Side-chain requirements for a nanobody against the G domain of GTPase Era

The site on the Era-type G domain of GTPase Era from Leifsonia xyli subsp. xyli posed a problem of mixed chemistry. Leucine, alanine and isoleucine side chains on a helix and a neighbouring strand offered a nonpolar surface, but basic and acidic residues lay close by. A binder had to cover that surface without leaving charges or backbone groups buried and unpaired.

Target sequence: RAGFVSFVGRPNVGKSTLTNALVGEKIAITSSKPQTTRRAIRGIMHRREGQLILVDTPGVHRPRTLLGERLNTLVESTLGDVDVIGFCVPADERIGPGDRFINERLDDYPRAKKVAIVTKIDSARKTQVAEQLLAVSALREWEAIVPVSAVNSIQLDTLTTELMRLLPV

Starting nanobody (VHH) sequence: QVQLQESGGGLVQPGGSLRLSCAASGFTFGDDDLSWVRQAPGEGREWVSTIDGEDGKTYYADSVKGRFTIARDNVKNTLYLLMDSLKSDDTAVYYCARYPKRPGPRMYWGQGTQVTVSS

In silico complex, binder last:
């Protein structure tokens, strides 16, 4: 299995912390190509089942580069749509208008599978996590809902397994 | 196939008691957190109670604290909600829910059991 995953959510919901906790090795892309390529790949997770590639955004407009047209075609098809979008909301904050707007924007990516990730469960009471899981489940039908803590490494293996299961063979 | 089946609902007078049951088939509860959720007519779902799958600690919404008790029986693979001092505001369909804690499953709900508190 190999595929592309992007995390989305309001600022400060723990996306970067989650990404860093999942990725063992940072991939720096340095290129004379358009700036979209520079921000595409955040890291790669290797498993026996395959590879999971984390990208910054769930989709980008294809870059119009004059050089390396064959390579850009491959890169564009890889970066045009991700296979899975992880929608992140923190356990210790109520779902608000910003979260709802981002959830509505997920309809812009109809082919991507959607997973909900409830972050920062280490900062929340058990009752808050239970209420947030219910609230998140009411936003849309998700392929999975996974509560995690990046700081305390709670359920990160669970999240990786769920994301891998959803990737194309 | 994973299934949850609630039972034990019914019509009861204010101040009365009921015991709800939720039987699981196709899986065992294991270490999963198990919850009761309810939905009153014309309203969204409301979280009621959770029992932690690892340490067995119980948690309740403020609206039911002191009146409801959640319990699980791992031998019978059954979750219970013991409801005392029932009020008309407790009228709802009650659902048993398995919260995601393990790889694979998402949140699951059963079909629900109706509780009606009316004189």
């Amino acid at each position: 299995r190999a595929g592309f995953v992007s995390f989305v959510g309001r600022p400060n919901v723990g996306k970067s912390t989650l990404t860093n906790a999942l990725v063992g090795e940072k991939i720096a892309i340095t290129s004379s190509k358009p700036q979209t390529t520079r921000r595409a790949i955040r890291g790669i997770m290797h498993r026996r089942e395959g590879q999971l590639i984390l990208v910054d955004t769930p989709g980008v407009h294809r870059p119009r580069t004059l050089l390396g047209e064959r390579l850009n075609t491959l890169v564009e098809s890889t970066l045009g749509d991700v296979d899975v979008i992880g929608f992140c909301v923190p356990a210790d904050e109520r779902i608000g208008p910003g979260d709802r707007f981002i959830n509505e924007r997920l309809d812009d990516y109809p082919r991507a599978k959607k997973v909900a990730i409830v972050t920062k469960i280490d900062s929340a009471r058990k009752t808050q996590v239970a209420e947030q899981l219910l609230a998140v489940s009411a936003l849309r039908e998700w392929e999975a809902i996974v509560p995690v803590s990046a700081v305390n490494s709670i359920q990160l293996d669970t999240l990786t397994t769920e994301l891998m299961r959803l990737l194309p063979v | 196939q994973v299934q949850l089946q609630e039972s034990g609902g019914g019509l009861v007078q204010p101040g009365g008691s009921l015991r709800l049951s939720c039987a699981a088939s196709g899986f065992t509860f294991g270490d999963d957190d198990l919850s009761w959720v309810r939905q009153a007519p014309g309203e969204g779902r409301e979280w009621v109670s959770t029992i932690d799958g690892e340490d067995g600690k119980t948690y309740y919404a403020d609206s039911v604290k002191g009146r409801f008790t959640i319990a699980r029986d791992n031998v019978k693979n059954t979750l219970y909600l013991l409801m005392d001092s029932l009020k008309s505001d407790d009228t709802a369909v009650y659902y048993c829910a398995r919260y995601p804690k393990r790889p694979g499953p998402r949140m699951y709900w059963g079909q629900g059991t109706q509780v009606t508190v009316s004189s």

All complexes were computational models, and all binding outcomes were predictions drawn from them rather than measurements. Residues were numbered sequentially along each chain, not by an antibody scheme.

In the starting model, binder Asp33 and Asp52 formed salt bridges with target Lys126. The binder's framework residues Val37, Arg45, Trp47 and Trp109 lay along the helix bearing target Leu134, while its CDR3 reached target Leu133 and Ile145. Each variant was made from, and compared with, the working design, meaning the best design up to that point.

(1) For p.Tyr99Trp in CDR3, the predicted change in binding was a large decrease. Binder Tyr99 had rested against target Ala130 and Leu133 and hydrogen-bonded to the Ala130 backbone. The variant could not be placed reliably on the target, perhaps because tryptophan was too bulky or lacked the hydroxyl. Tyrosine was retained.

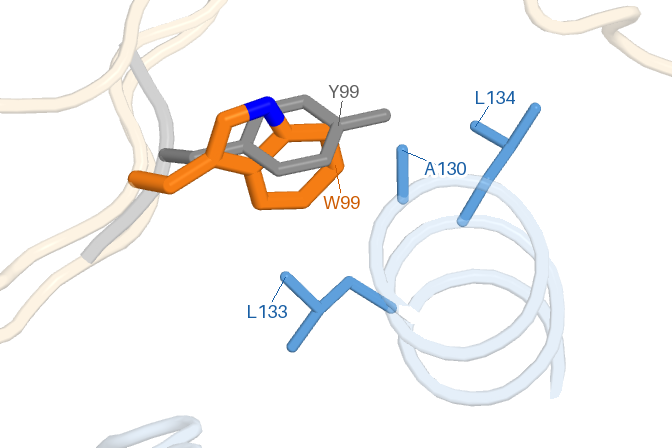
Binder p.Tyr99Trp, with the old side chain in gray, the new one in orange, and target Ala130, Leu133 and Leu134 in blue. Here and below, any dashes link polar atoms that lie close in one sampled model; the discussion ignores those that don't recur across predictions.

(2) The CDR3 substitution p.Arg102Leu was expected to weaken the complex. Binder Arg102 had only grazed target Gln155 and Thr158, and the variant gave no dependable model. Such marginal contacts did not explain the loss, although a polar side chain may have suited the interface edge better. Arginine was kept.

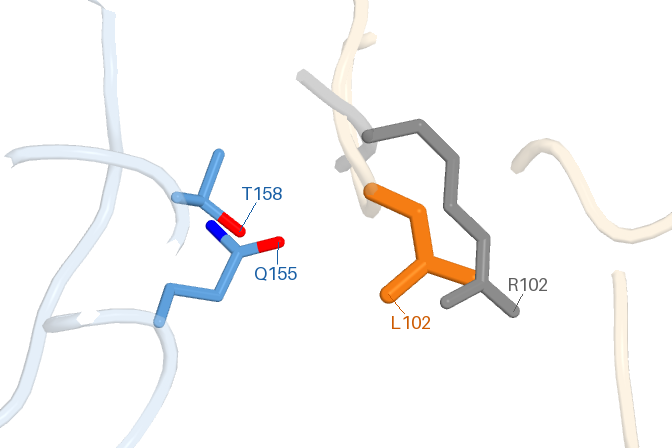
Binder p.Arg102Leu beside target Gln155 and Thr158.

(3) When p.Asp33Lys in CDR1, p.Asp52Glu in CDR2 and p.Arg106Leu in CDR3 were applied together, binding was predicted to weaken sharply. Both binder aspartates had paired with target Lys126, whereas binder Arg106 had merely brushed target Glu143 and Ala144. No well-defined complex emerged. Repulsion between the new lysine and target Lys126 was plausible, but the three effects could not be separated. None was carried forward.

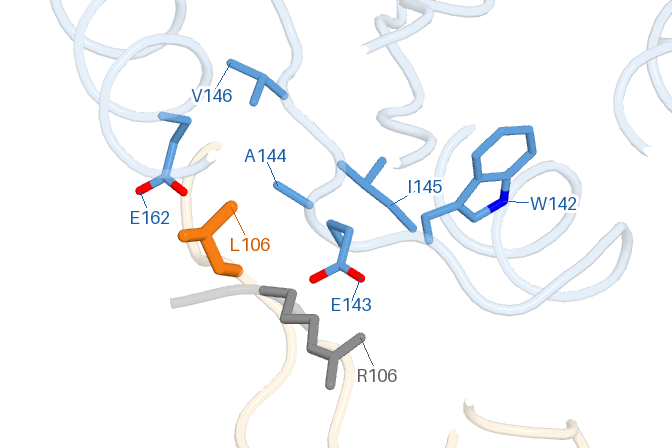
Binder p.Arg106Leu with target Trp142 through Val146 and Glu162.

(4) After p.Glu54Asp in CDR2 and p.Gly104Pro and p.Met107Val in CDR3, the predicted affinity was much higher. Binder position 54 made no stable contact in either form. Binder Gly104 had skimmed target Glu162, and the more rigid proline also lightly met target Glu143 and Arg165. Binder Met107 had lain against target Leu133 and Ile145, whereas the shorter valine met Leu134 and Ser137. The nanobody shifted, so that its Tyr99 hydrogen-bonded to the target Ile145 backbone and its Ser35 and Trp47 reached target Leu134. Binder Asp33, Arg45 and Trp47 lost their respective interactions with target Lys126, Leu134 and Thr127. A stiffer, better-seated CDR3 may have helped, but no single substitution could be credited. All three entered the working design.

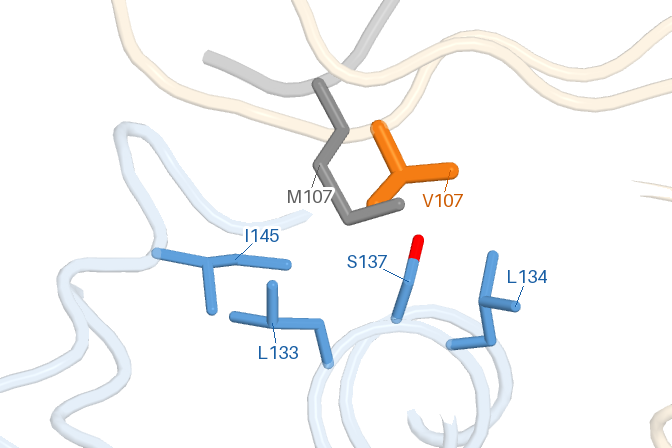
Binder p.Met107Val with target Leu133, Leu134, Ser137 and Ile145.

(5) The computed verdict on p.Tyr59Ser in CDR2 was that binding held about steady. The binder's ring had leaned on target Thr127, which serine scarcely reached. Binder Trp47 regained contact with that threonine, possibly compensating. The working design kept Tyr59.

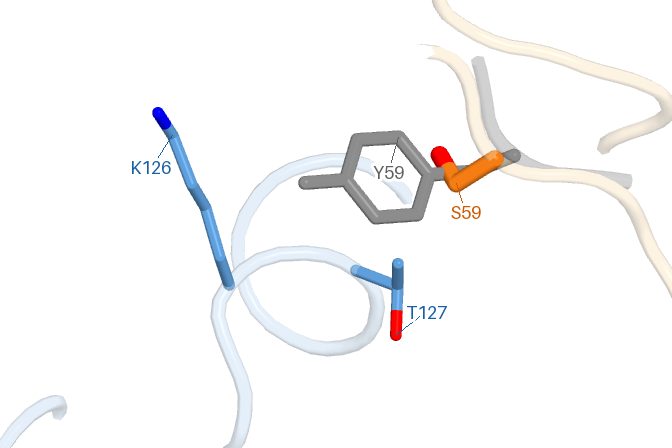
Binder p.Tyr59Ser near target Lys126 and Thr127.

(6) For p.Asp52Tyr and p.Tyr59Leu in CDR2, combined with p.Val107Asp in CDR3, the modelled change in binding was a steep decrease. Binder Asp52 had paired with target Lys126, binder Tyr59 had contacted target Thr127, and binder Val107 had covered target Leu134 and Ser137. The variant's placement was uncertain. Losing a salt bridge or bringing a carboxylate against leucine could each have been costly. The set was discarded.

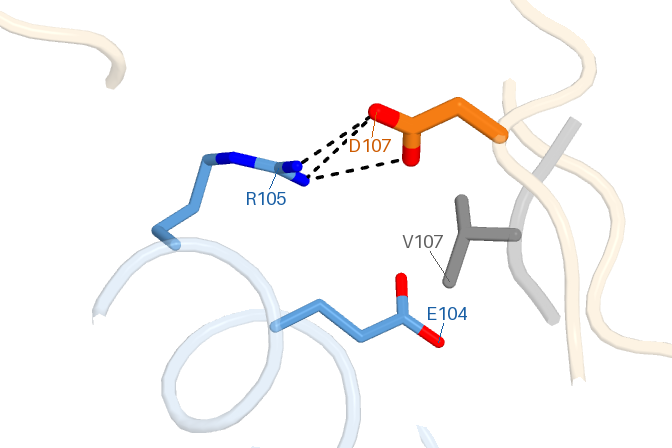
Binder p.Val107Asp, with the previous binder superposed on the new pose and target Glu104 and Arg105 drawn.

(7) The substitution p.Ala97Val, at the base of CDR3, was expected to weaken the complex greatly. Binder Ala97 had made only glancing contact with target Leu134, and no reliable arrangement was found with valine. The branched side chain may have crowded the loop base, though the contacts did not establish this. Alanine remained.

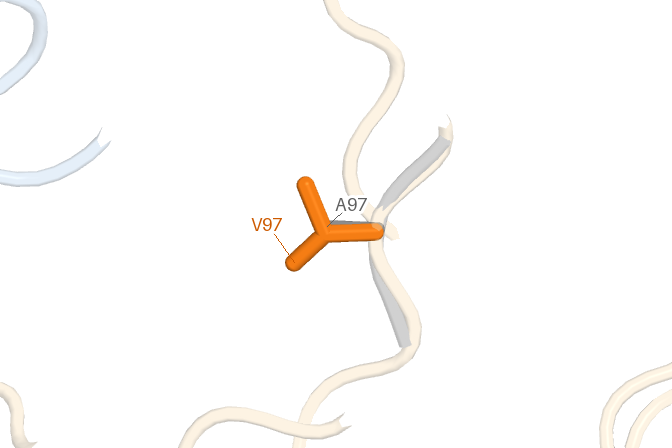
Binder p.Ala97Val, with the previous binder superposed on the new pose and no target residue close enough to draw.

(8) When p.Tyr99Glu was applied in CDR3, association with the target was predicted to weaken markedly. Binder Tyr99 had contacted target Leu133 and hydrogen-bonded to the Ile145 backbone, while glutamate yielded no trustworthy complex. Together with the tryptophan variant, this suggested a preference for an uncharged ring of tyrosine's size with a hydrogen-bonding tip. Tyr99 stayed.

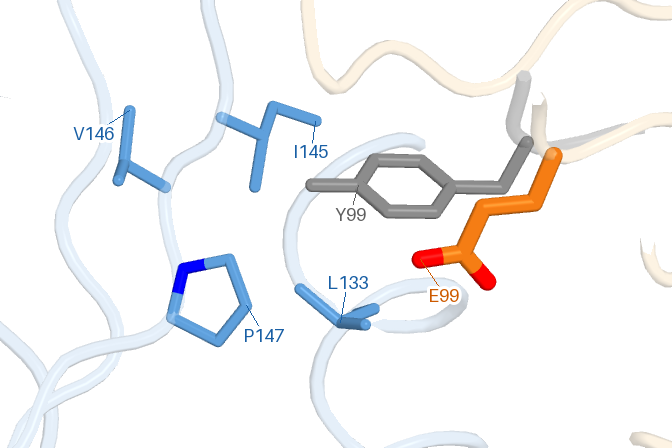
Binder p.Tyr99Glu with target Leu133, Ile145, Val146 and Pro147.

(9) After p.Val107His in CDR3, the computed affinity was much lower. Binder Val107 had sat against target Leu134 and Ser137, and histidine left the binding mode unresolved. Since methionine and valine had both been accommodated, a rigid polar ring probably fitted this largely nonpolar surface poorly. Valine was retained.

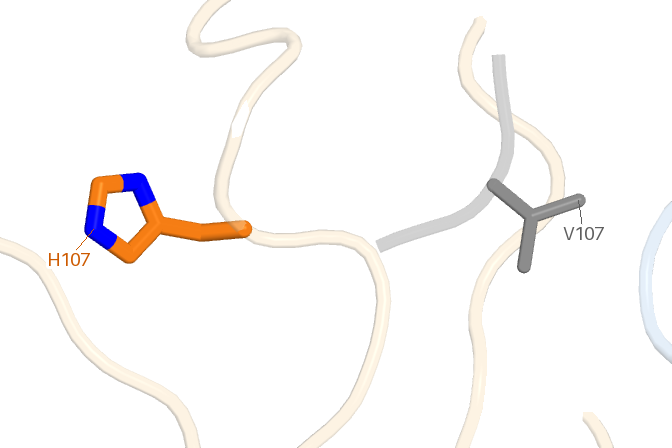
Binder p.Val107His, with the previous binder overlaid on the new pose and no target residue within drawing range.

(10) The verdict on p.Thr50Ile in CDR2 was that predicted binding improved. Binder Thr50 had lightly touched target Ala130 and Leu134, and isoleucine only grazed Ala130. Binder Trp47 and Val107 also lost their packing against target Leu134. The contacts therefore did not explain the gain, although replacing a hydroxyl with hydrocarbon may have suited the nonpolar helix face. Ile50 joined the working design.

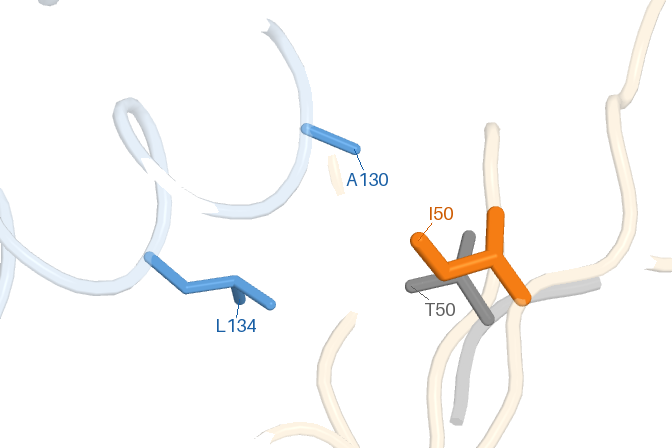
Binder p.Thr50Ile beside target Ala130 and Leu134.

(11) For p.Arg106Asn in CDR3, the predicted change in binding was essentially none. Binder Arg106 had formed a salt bridge with target Glu141 and a hydrogen bond to the Trp142 backbone. Asparagine instead hydrogen-bonded to target Glu162 as the nanobody moved. Binder Tyr99 and Pro105 lost their hydrogen bonds to target Ile145, and the proline left target Ala144. In apparent compensation, binder Asp33 again paired with target Lys126, and binder Arg45 returned to target Leu134. Arg106 was kept.

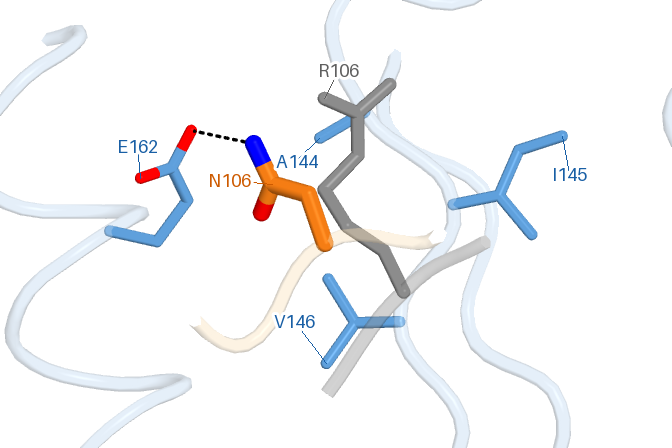
Binder p.Arg106Asn, with the previous binder superposed on the new pose near target Ala144, Ile145, Val146 and Glu162.

(12) The CDR3 substitution p.Arg106Ala was expected to weaken the complex severely. Alanine gave up the arginine's bonds to target Glu141 and Trp142 and hardly reached Ala144 and Ile145. The nanobody moved, with the same gains and losses elsewhere as for asparagine. The comparison suggested that this position needed a side chain able to bond with a polar partner, though not necessarily a charged one. The working design was unchanged.

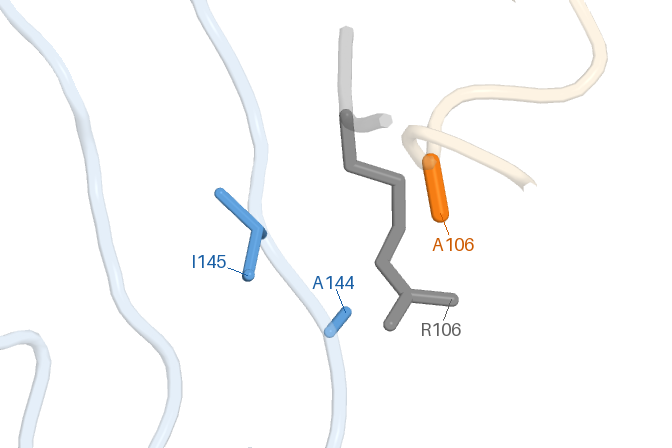
Binder p.Arg106Ala, with the previous binder overlaid on the new pose near target Ala144 and Ile145.

(13) When p.Pro105Asn, p.Arg106Met and p.Val107Glu were applied in CDR3, binding was predicted to weaken drastically. Binder Pro105 had contacted target Ala144 and Glu162 and shared a main-chain hydrogen bond with Ile145. Binder Arg106 had engaged target Glu141 and Trp142, and binder Val107 had adjoined target Leu133 and Ser137. No credible placement was obtained. Greater loop flexibility, lost polar bonds and a buried charge were all possible causes, and none of the substitutions was adopted.

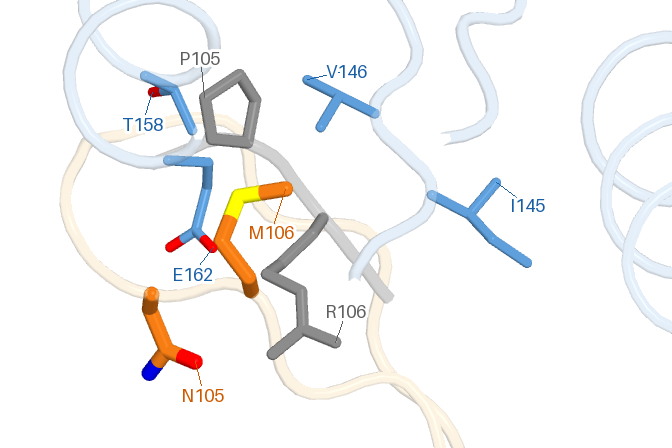
Binder p.Arg106Met and p.Pro105Asn, with the previous binder superposed on the new pose near target Ile145, Val146, Thr158 and Glu162.

(14) After p.Pro100Arg in CDR3, the modelled affinity was higher. Neither residue made persistent contact with the target in this comparison. However, binder Arg106 gained a salt bridge to target Glu143 and a hydrogen bond to its backbone, while binder Trp109 lost packing against target Ser137. The benefit seemed indirect, perhaps because removing proline let the loop settle differently. Arg100 entered the working design.

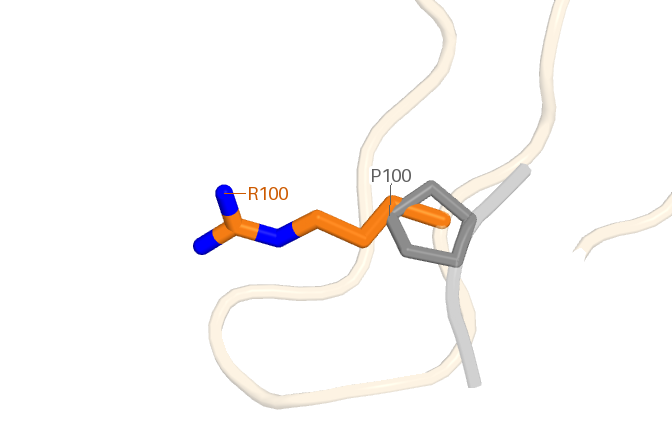
Binder p.Pro100Arg, with no target residue near enough to be shown.

(15) The computed verdict on p.Asp55Glu in CDR2 was that binding worsened. Binder Asp55 had formed a salt bridge with target Lys126, whereas glutamate found no lasting partner. Binder Asp54 took up a bridge to that lysine, but binder Trp47, Ile50 and Asp52 lost packing against target Thr127, Ala130 and Lys126, respectively. With charge conserved, the extra methylene was the likely difficulty. Asp55 was retained.

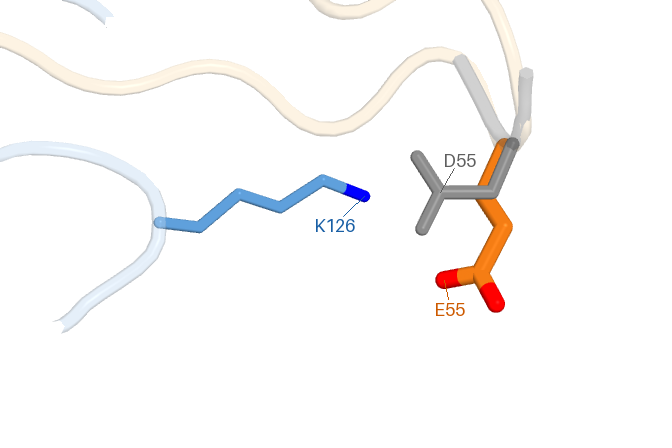
Binder p.Asp55Glu with target Lys126.

The best design overall was variant 14, which carried p.Thr50Ile, p.Glu54Asp, p.Pro100Arg, p.Gly104Pro and p.Met107Val. Its interface was modelled with confidence, and it was predicted to bind far better than the starting nanobody.

Final sequence: QVQLQESGGGLVQPGGSLRLSCAASGFTFGDDDLSWVRQAPGEGREWVSIIDGDDGKTYYADSVKGRFTIARDNVKNTLYLLMDSLKSDDTAVYYCARYRKRPPPRVYWGQGTQVTVSS

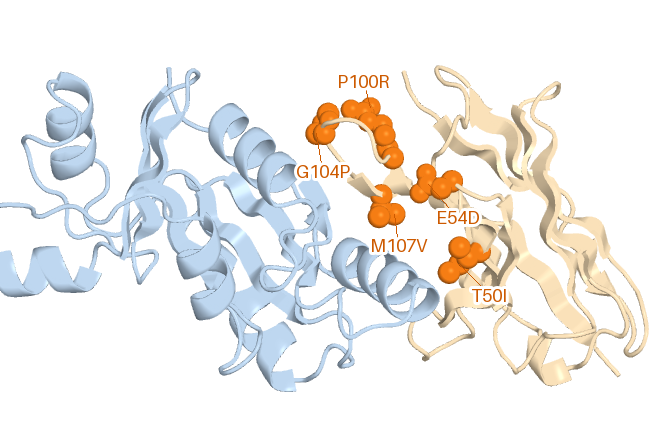
The whole final complex, with the target in pale blue, the binder in pale orange and side chains differing from the start as orange spheres.

Taken together, the predictions favored short acidic side chains at binder positions 52 and 55, facing target Lys126. They favored hydrophobic cover of the target helix from Thr127 to Leu134, supplied by binder Trp47, Ile50 and Trp109, although the tryptophans were never varied. The ring at binder position 59 appeared dispensable. In CDR3, the favored arrangement had Tyr99 and the Pro105 main chain bonded to the target Ile145 backbone, a hydrogen-bonding side chain at 106 near the target's glutamates, and an aliphatic residue at 107. Arginine was preferred to proline at binder position 100 and to leucine at 102, despite little direct contact. The predictions argued against valine at binder position 97, tryptophan or glutamate at 99, a longer acid at 55, alanine at 106 and histidine at 107. Lysine at 33 and acids at 107 also looked unfavorable, but were examined only alongside other substitutions.